The target is elongation factor Tu from Variovorax sp., possibly a single domain of it.

Target sequence: MLTTLTTDTVVPDIVVELRLLPTSRGGRMSPIRRGEYRAVFGVEGQYFSCRLFVSMPDGMAPGEVAHFGVQFLVPQVALPFFGVGTRFTLWDHRTIGRGVVLGVPGR

Starting nanobody, numbered sequentially along the chain: DVQLVESGGGSVQAGGSLRLSCAASGKSLSDYAMGWFRQAPGKEREGVAAGSSLVGRTYYADSVKGRFTVSLDNAENTVYLQMNSLKPEDTALYYCAAGGVFSGREAIEEYYAYWGQGTQVTVSS

Backbone model:
């Protein structure tokens, strides 16, 4: 099921599909809580700080797949690394998920 | 926005130690990649060290590796640069910087959006 981030006043830098690793494969021990989540995406040995919003009432559990709008802390530096189809890792001291860029709004 | 203020600079004899501090206001430093840069008179500014607590990694330039250590105190929202075994060639104006991108292979100025005003370190023979 495609989940669209709906924000009337905020255009995300990219739209992604994000897949959390299961706990058994090194993913998180608990869900990412509902609300703003500070994230780090890895591409080509570079690590990009960003934010996304978990709207699911129970958060996003290990092993789940969801779609997010993402805002980078420094988008002018990050955007050249993230085109449609770019694969990336989600980091918290280690890889805890993987994703792919679905869209780059305004581009 | 993040406002950064360096302190702890000064004069020291070769072989000595200094600890630089970089206090932040506005935002938590734990969300950012933190970098230390230095500029000696007549030279280009160079990256010295960088770290990201979310990635769990640090970077050090070869010229300082083993002598300098970066650390973060979340409670004080302050990043430190511990400088040991100082040499005259470490003399420079030292800058703290915060950014949204971390590289484990070098400290890249263009990755840092917020900068302090610098603190002078002078190492005499």
């Amino acid at each position: 099921m495609l989940t669209t981030l709906t924000t009337d006043t905020v255009v995300p830098d990219i739209v992604v599909e994000l897949r959390l690793l299961p706990t058994s494969r090194g993913g998180r021990m608990s869900p990412i809580r509902r609300g703003e989540y500070r994230a780090v995406f890895g591409v080509e040995g570079q690590y990009f700080s960003c934010r996304l919003f978990v709207s699911m009432p129970d958060g996003m559990a290990p092993g789940e797949v969801a779609h997010f709008g993402v805002q980078f802390l420094v988008p002018q530096v990050a955007l050249p690394f993230f085109g449609v189809g770019t694969r990336f890792t989600l980091w918290d001291h280690r890889t805890i998920g993987r994703g792919v860029v679905l869209g780059v709004p305004g581009r | 926005d993040v406002q950064l203020v360096e302190s702890g600079g000064g004069s020291v004899q070769a072989g000595g130690s200094l600890r630089l501090s970089c206090a932040a206001s506005g935002k938590s430093l734990s969300d950012y990649a933190m970098g230390w840069f230095r500029q000696a008179p007549g030279k280009e500014r160079e990256g010295v060290a960088a770290g990201s607590s979310l990635v769990g990694r640090t970077y050090y330039a070869d010229s300082v590796k083993g002598r300098f250590t970066v650390s973060l105190d979340n409670a004080e929202n302050t990043v430190y640069l511990q400088m040991n075994s100082l040499k005259p060639e470490d003399t420079a104006l030292y800058y703290c910087a915060a950014g949204g991108v971390f590289s484990g292979r070098e400290a890249i100025e263009e990755y840092y959006a917020y900068w302090g005003q610098g603190t002078q370190v002078t190492v005499s023979s």

Nothing here was measured experimentally; all structures and effects on binding are computational predictions.

## Arginine at 103

Ser103→Arg is expected to hurt badly. In the starting design, this CDR3 serine only grazes the target's Gly45 and Gln46, and with arginine the complex cannot be modelled reliably. A long, charged side chain may have no room here, although the sparse contacts do not establish that.

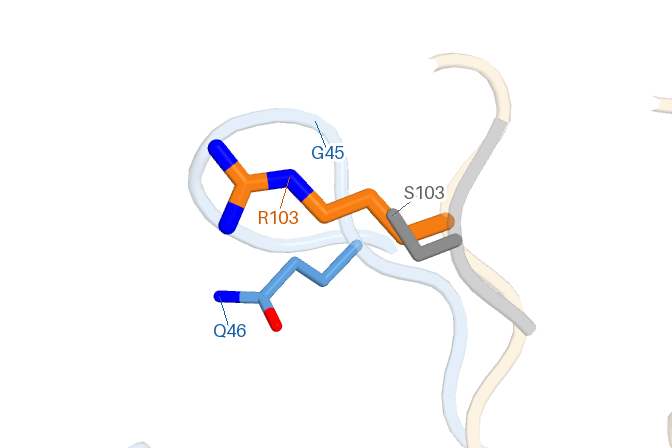
Ser103→Arg beside target Gly45 and Gln46, with the old side chain in gray, the new one in orange and target residues in blue. Dashes in these pictures mark polar contacts in a single prediction; the text follows the consensus of the predictions, so the two can differ.

## Leucine at 103

With Ser103→Leu, predicted affinity again decreases sharply, and no dependable binding mode emerges. Leucine is neutral, so charge cannot account for both results. The likelier inference is that this spot beside target Gly45 and Gln46 needs a small residue, and serine stays.

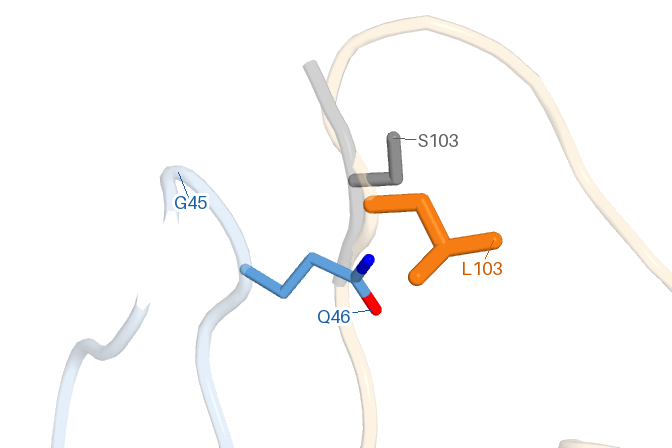
Ser103→Leu beside target Gly45 and Gln46.

## Proline at 102

Phe102→Pro brings a large decrease in predicted affinity. The CDR3 phenylalanine rests against target Tyr47, and the two residues hydrogen-bond through their backbones. Proline lacks both the aromatic ring and the amide hydrogen, and it constrains the loop, which may be why the variant's placement is uncertain.

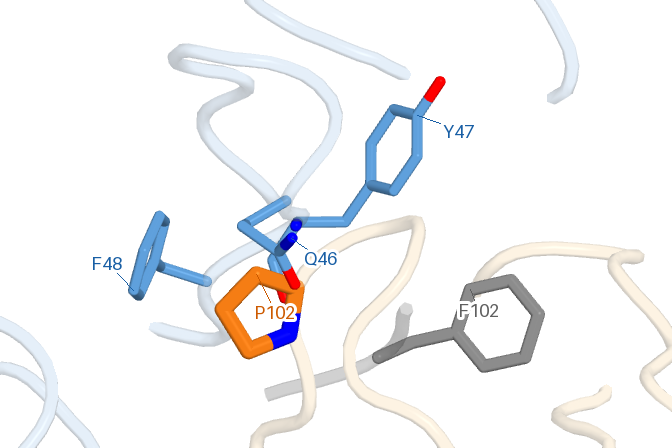
Phe102→Pro laid onto the earlier pose, with target Gln46, Tyr47 and Phe48.

## Histidine at 102

Phe102→His is expected to help, and this variant becomes the incumbent. Histidine keeps both the backbone bond and the packing with target Tyr47, so its own contacts do not explain the gain.

The nanobody does shift, however. Its Tyr32 reaches target Val74, Leu54 reaches Trp91, and Val101 reaches Gln46. In exchange, binder Asp31 stops packing against Arg38, and Ser53 and Leu54 lose their hydrogen bonds to target His93.

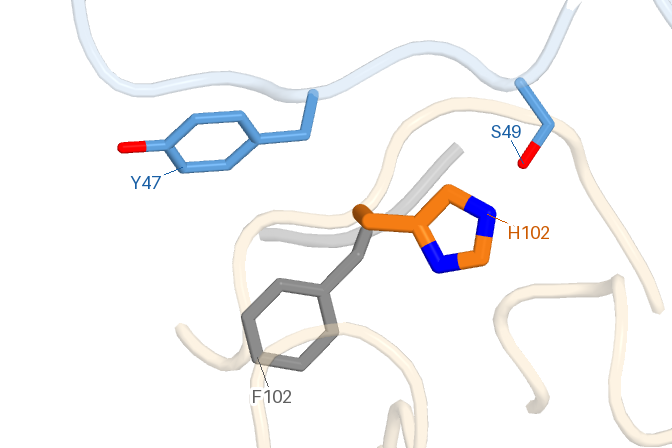
Phe102→His with target Tyr47 and Ser49.

## Aspartate at 111

Predicted affinity falls steeply with Tyr111→Asp. In the incumbent, this CDR3 tyrosine lies against target Phe81, whereas the variant has no trustworthy pose. A short carboxylate is probably a poor partner for that nonpolar ring.

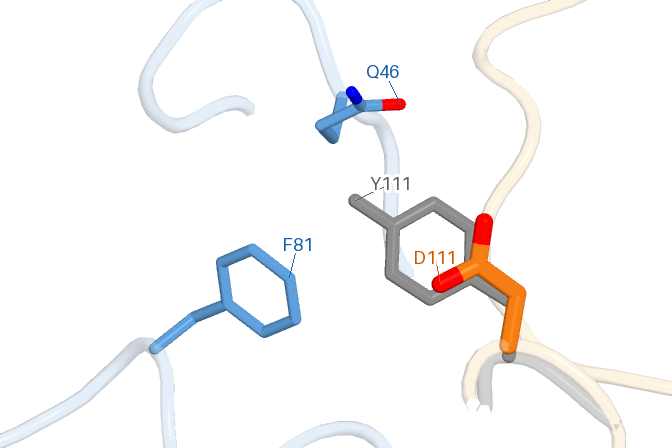
Tyr111→Asp laid onto the earlier pose, with target Gln46 and Phe81.

## Lysine at 111

Tyr111→Lys is also expected to hurt greatly, and likewise leaves the binding mode unresolved. Since neither charge replaces the tyrosine's contact with target Phe81, the position seems to want an uncharged, perhaps aromatic, side chain. Tyr111 is retained.

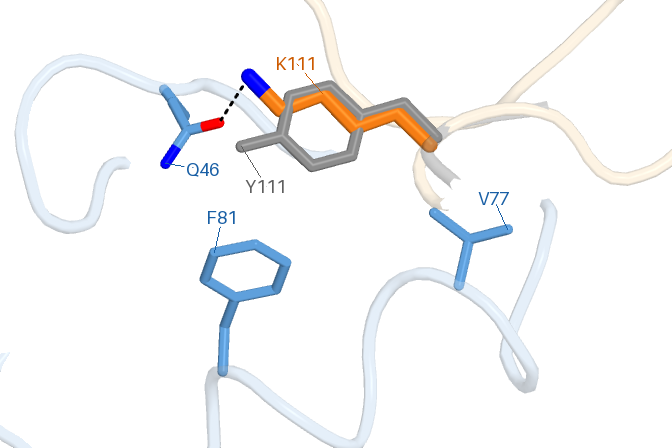
Tyr111→Lys with target Gln46, Val77 and Phe81.

## Phenylalanine at 32, methionine at 99

Together, Tyr32→Phe + Gly99→Met decrease predicted affinity substantially. Tyr32 in CDR1 covers target Leu73 and Val74, while Gly99 in CDR3 just brushes Val74. The variant cannot be placed with confidence. Methionine might crowd the space that glycine leaves, or the tyrosine hydroxyl might matter, but the pair cannot be separated.

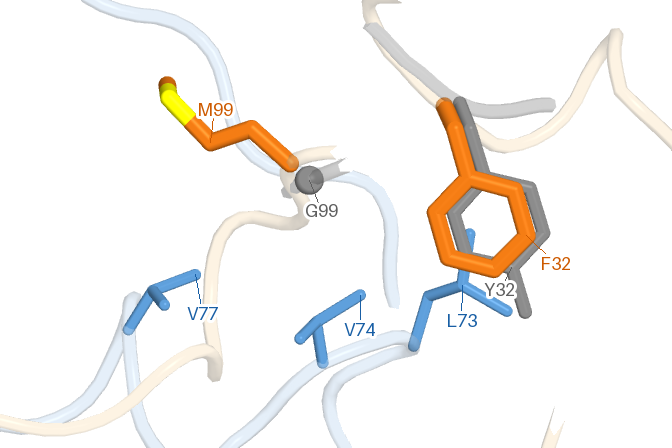
Tyr32→Phe + Gly99→Met laid onto the earlier pose, with target Leu73, Val74 and Val77.

## Threonine at 54

Leu54→Thr produces a large increase in predicted affinity and joins His102 in the new incumbent. The CDR2 leucine leaned on target Val40 and Trp91. Threonine gives up that packing, but its backbone hydrogen-bonds to Trp91 and restores the pairing with the His93 backbone. A smaller, polar side chain may let the loop settle more favorably.

As the pose moves, CDR1 engages: binder Lys27 forms a salt bridge with target Glu36, the Ser28 backbone bonds to Arg38, and Asp31 lies against Arg38 again. The binder's contacts from Tyr32 to Val74, Val101 to Gln46 and Tyr111 to Phe81 are lost.

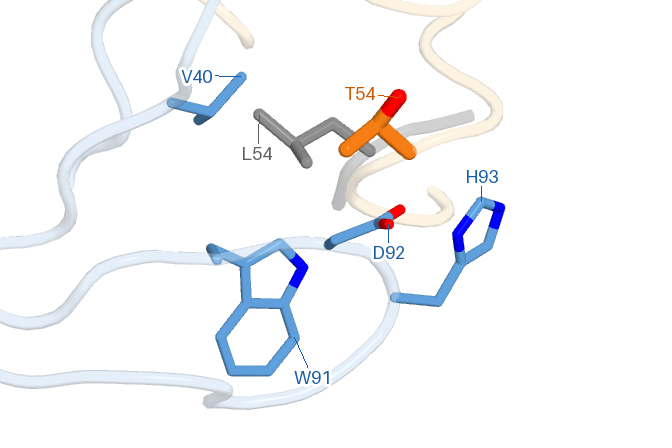
Leu54→Thr, with the old binder laid onto the new pose, beside target Val40, Trp91, Asp92 and His93.

## Leucine at 102

His102→Leu is expected to hurt considerably. In the incumbent's pose, histidine now nestles among target Val40, Tyr47 and Phe48 and hydrogen-bonds to Ser49. Leucine keeps Val40, Tyr47 and the backbone bond, but loses Phe48 and has no polar group for Ser49.

The binder shifts toward target Leu73 and Val74, giving up the Glu36 salt bridge and some Arg38 contacts. Hydrophobic packing alone appears insufficient here.

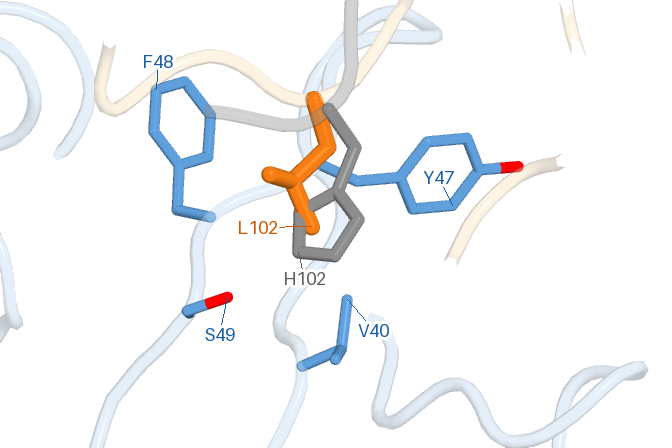
His102→Leu with target Val40, Tyr47, Phe48 and Ser49.

## Arginine at 100

A large drop in predicted affinity follows Gly100→Arg, and no convincing complex is found. This CDR3 glycine pairs its backbone with that of target Ser49. Such a close approach to the strand plausibly leaves no space for arginine, so glycine stays.

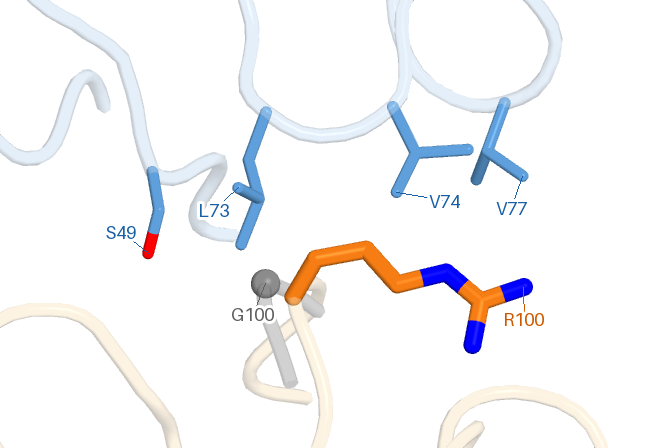
Gly100→Arg with target Ser49, Leu73, Val74 and Val77.

## Phenylalanine at 55

Val55→Phe is expected to hurt markedly. The CDR2 valine sits against target Tyr47, which His102 of the binder also contacts. Phenylalanine could in principle stack there, but the variant's pose is unreliable, suggesting that the ring is too large. Valine is kept.

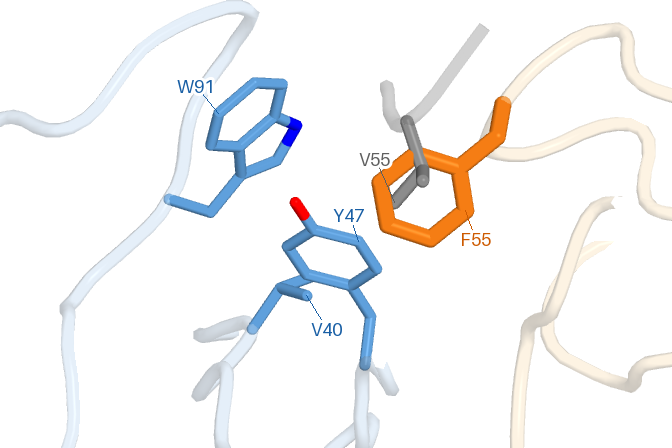
Val55→Phe with target Val40, Tyr47 and Trp91.

## Tyrosine at 102

With His102→Tyr, predicted affinity decreases strongly. Tyrosine preserves the packing and backbone bond with target Tyr47 but loses Val40, Phe48 and Ser49. Its hydroxyl probably sits too far out to replace the imidazole's hydrogen bond.

In the shifted pose, binder Arg57 finds target Tyr47 and Trp91, and Thr54 meets Val40. These do not make up for the losses, which include the Lys27–Glu36, Ser28–Arg38 and Thr54–Trp91 links from binder to target.

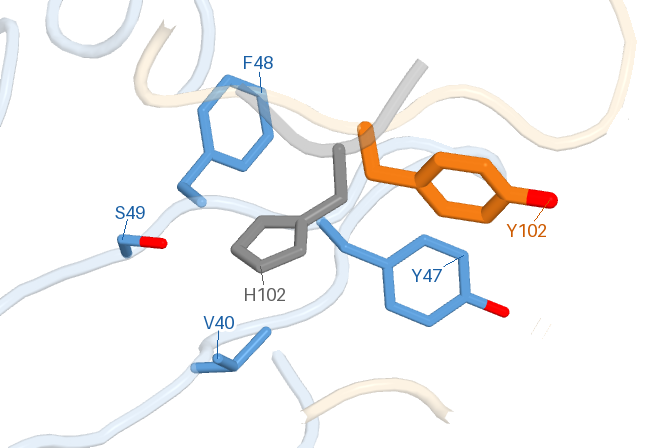
His102→Tyr with target Val40, Tyr47, Phe48 and Ser49.

## Valine at 102

His102→Val lowers predicted affinity by a wide margin and leaves the nanobody's position in doubt. Valine offers neither a flat face for target Tyr47 nor a polar atom for Ser49. Histidine remains, apparently because it combines both in a compact side chain.

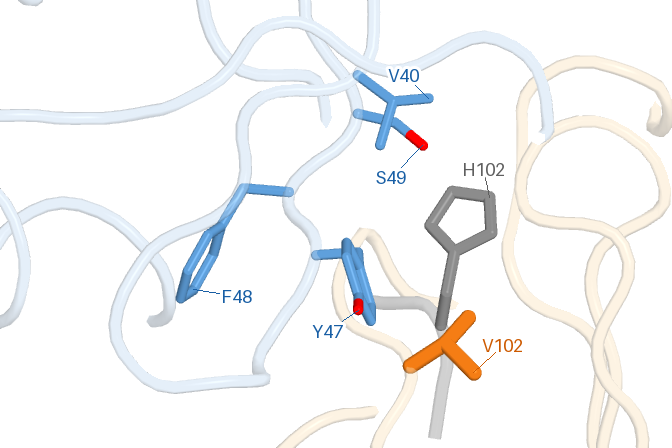
His102→Val with target Val40, Tyr47, Phe48 and Ser49.

## Valine at 54, tyrosine at 113

The pair Thr54→Val + Ala113→Tyr is expected to hurt a great deal. Valine keeps the backbone pairing with target His93 and touches Val40, but the hydrogen bond to Trp91 disappears. In CDR3, Tyr113 extends alanine's Leu73 contact to Val74, while neighboring Tyr114 loses its hold on Leu73.

Binder Lys27 also ends up near the like-charged target Arg51. Either substitution could be responsible, and neither is kept.

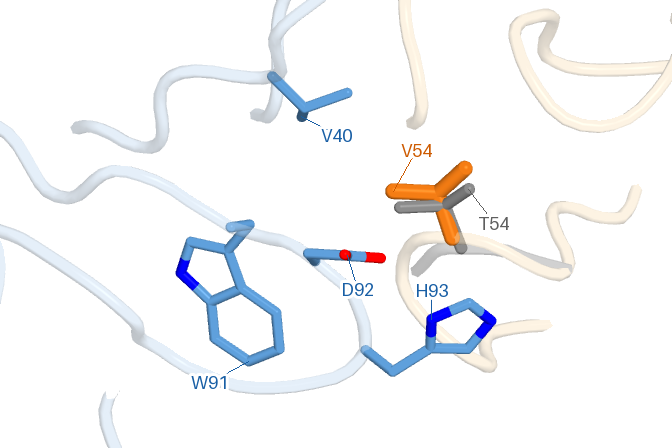
Thr54→Val with target Val40, Trp91, Asp92 and His93.

## Asparagine at 28

Predicted affinity decreases heavily with Ser28→Asn. The serine's backbone bonds to target Arg38, whereas asparagine makes no lasting contact. The pose shifts, costing binder Lys27 its Glu36 salt bridge and Asp31 its Arg38 packing and Ser49 hydrogen bond.

New contacts with target Val74 and Gln46 do not compensate. Since the original bond came from the backbone, the effect may act through the shape of CDR1.

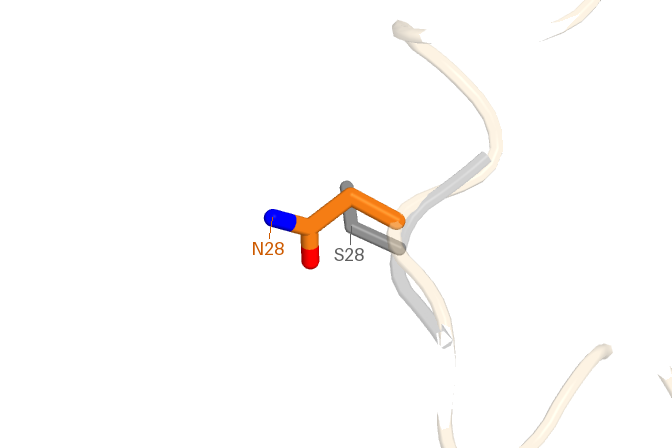
Ser28→Asn, with the old binder laid onto the new pose and no target residue close enough to be drawn.

## Tyrosine at 31, methionine at 114

Asp31→Tyr + Tyr114→Met is expected to help, and both are carried forward. Tyr31 gives up the aspartate's salt bridge with target Arg38 but spreads across Arg38, Ala39, Ser49 and Cys50. It keeps its backbone bond to Ser49 and adds a hydrogen bond to the Cys50 backbone. Met114 contacts target Leu73, as tyrosine did.

The gain comes despite binder Ser28 losing its Arg38 bond and Lys27 leaving Glu36 for the like-charged Arg38. The broader footprint of Tyr31 is a tempting explanation, but neither substitution is tested alone.

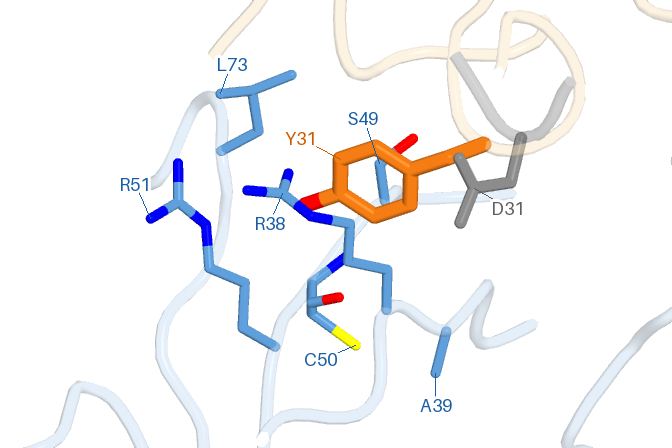
Asp31→Tyr with target Arg38, Ala39, Ser49, Cys50, Arg51 and Leu73.

## The resulting design

The best design overall carries Asp31→Tyr + Leu54→Thr + Phe102→His + Tyr114→Met. Its interface is modelled with confidence, and its predicted affinity is far above that of the starting nanobody.

Final sequence: DVQLVESGGGSVQAGGSLRLSCAASGKSLSYYAMGWFRQAPGKEREGVAAGSSTVGRTYYADSVKGRFTVSLDNAENTVYLQMNSLKPEDTALYYCAAGGVHSGREAIEEYYAMWGQGTQVTVSS

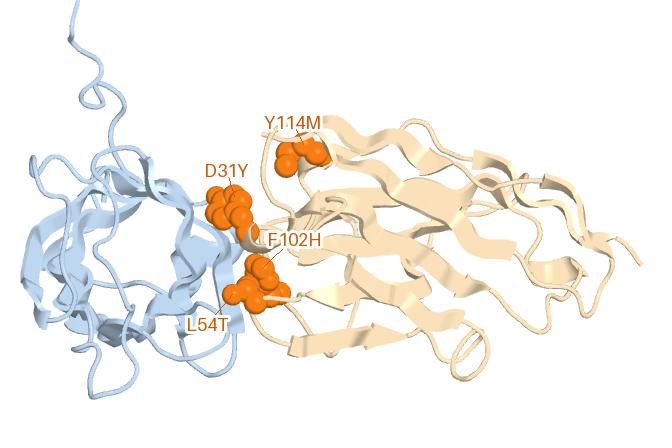
The whole final complex, with the target in pale blue, the binder in pale orange and side chains that differ from the start as orange spheres.

## What this target wants

The predictions favor a CDR3 whose backbone pairs with the target strand at Tyr47 and Ser49. That means glycine at binder position 100, a compact polar ring such as histidine at 102, and a small residue at 103. Between them, Val101 covers target Phe48 and Val77.

In CDR2, they favor small, polar Thr54 bonding to target His93, with Val55 against Tyr47. In CDR1, Tyr31 provides broad contact around target Arg38 and Cys50, though its benefit is seen only alongside Met114. Uncharged side chains suit the nonpolar patch, where binder Tyr32, Ala113 and Met114 meet Leu73, and Tyr111 meets Val77.

The predictions argue against added bulk at binder positions 55, 100 and 103, charge at 111, asparagine at 28, and proline, leucine, valine or tyrosine at 102. Changes here often move the whole nanobody, so each substitution needs to be judged across the entire interface.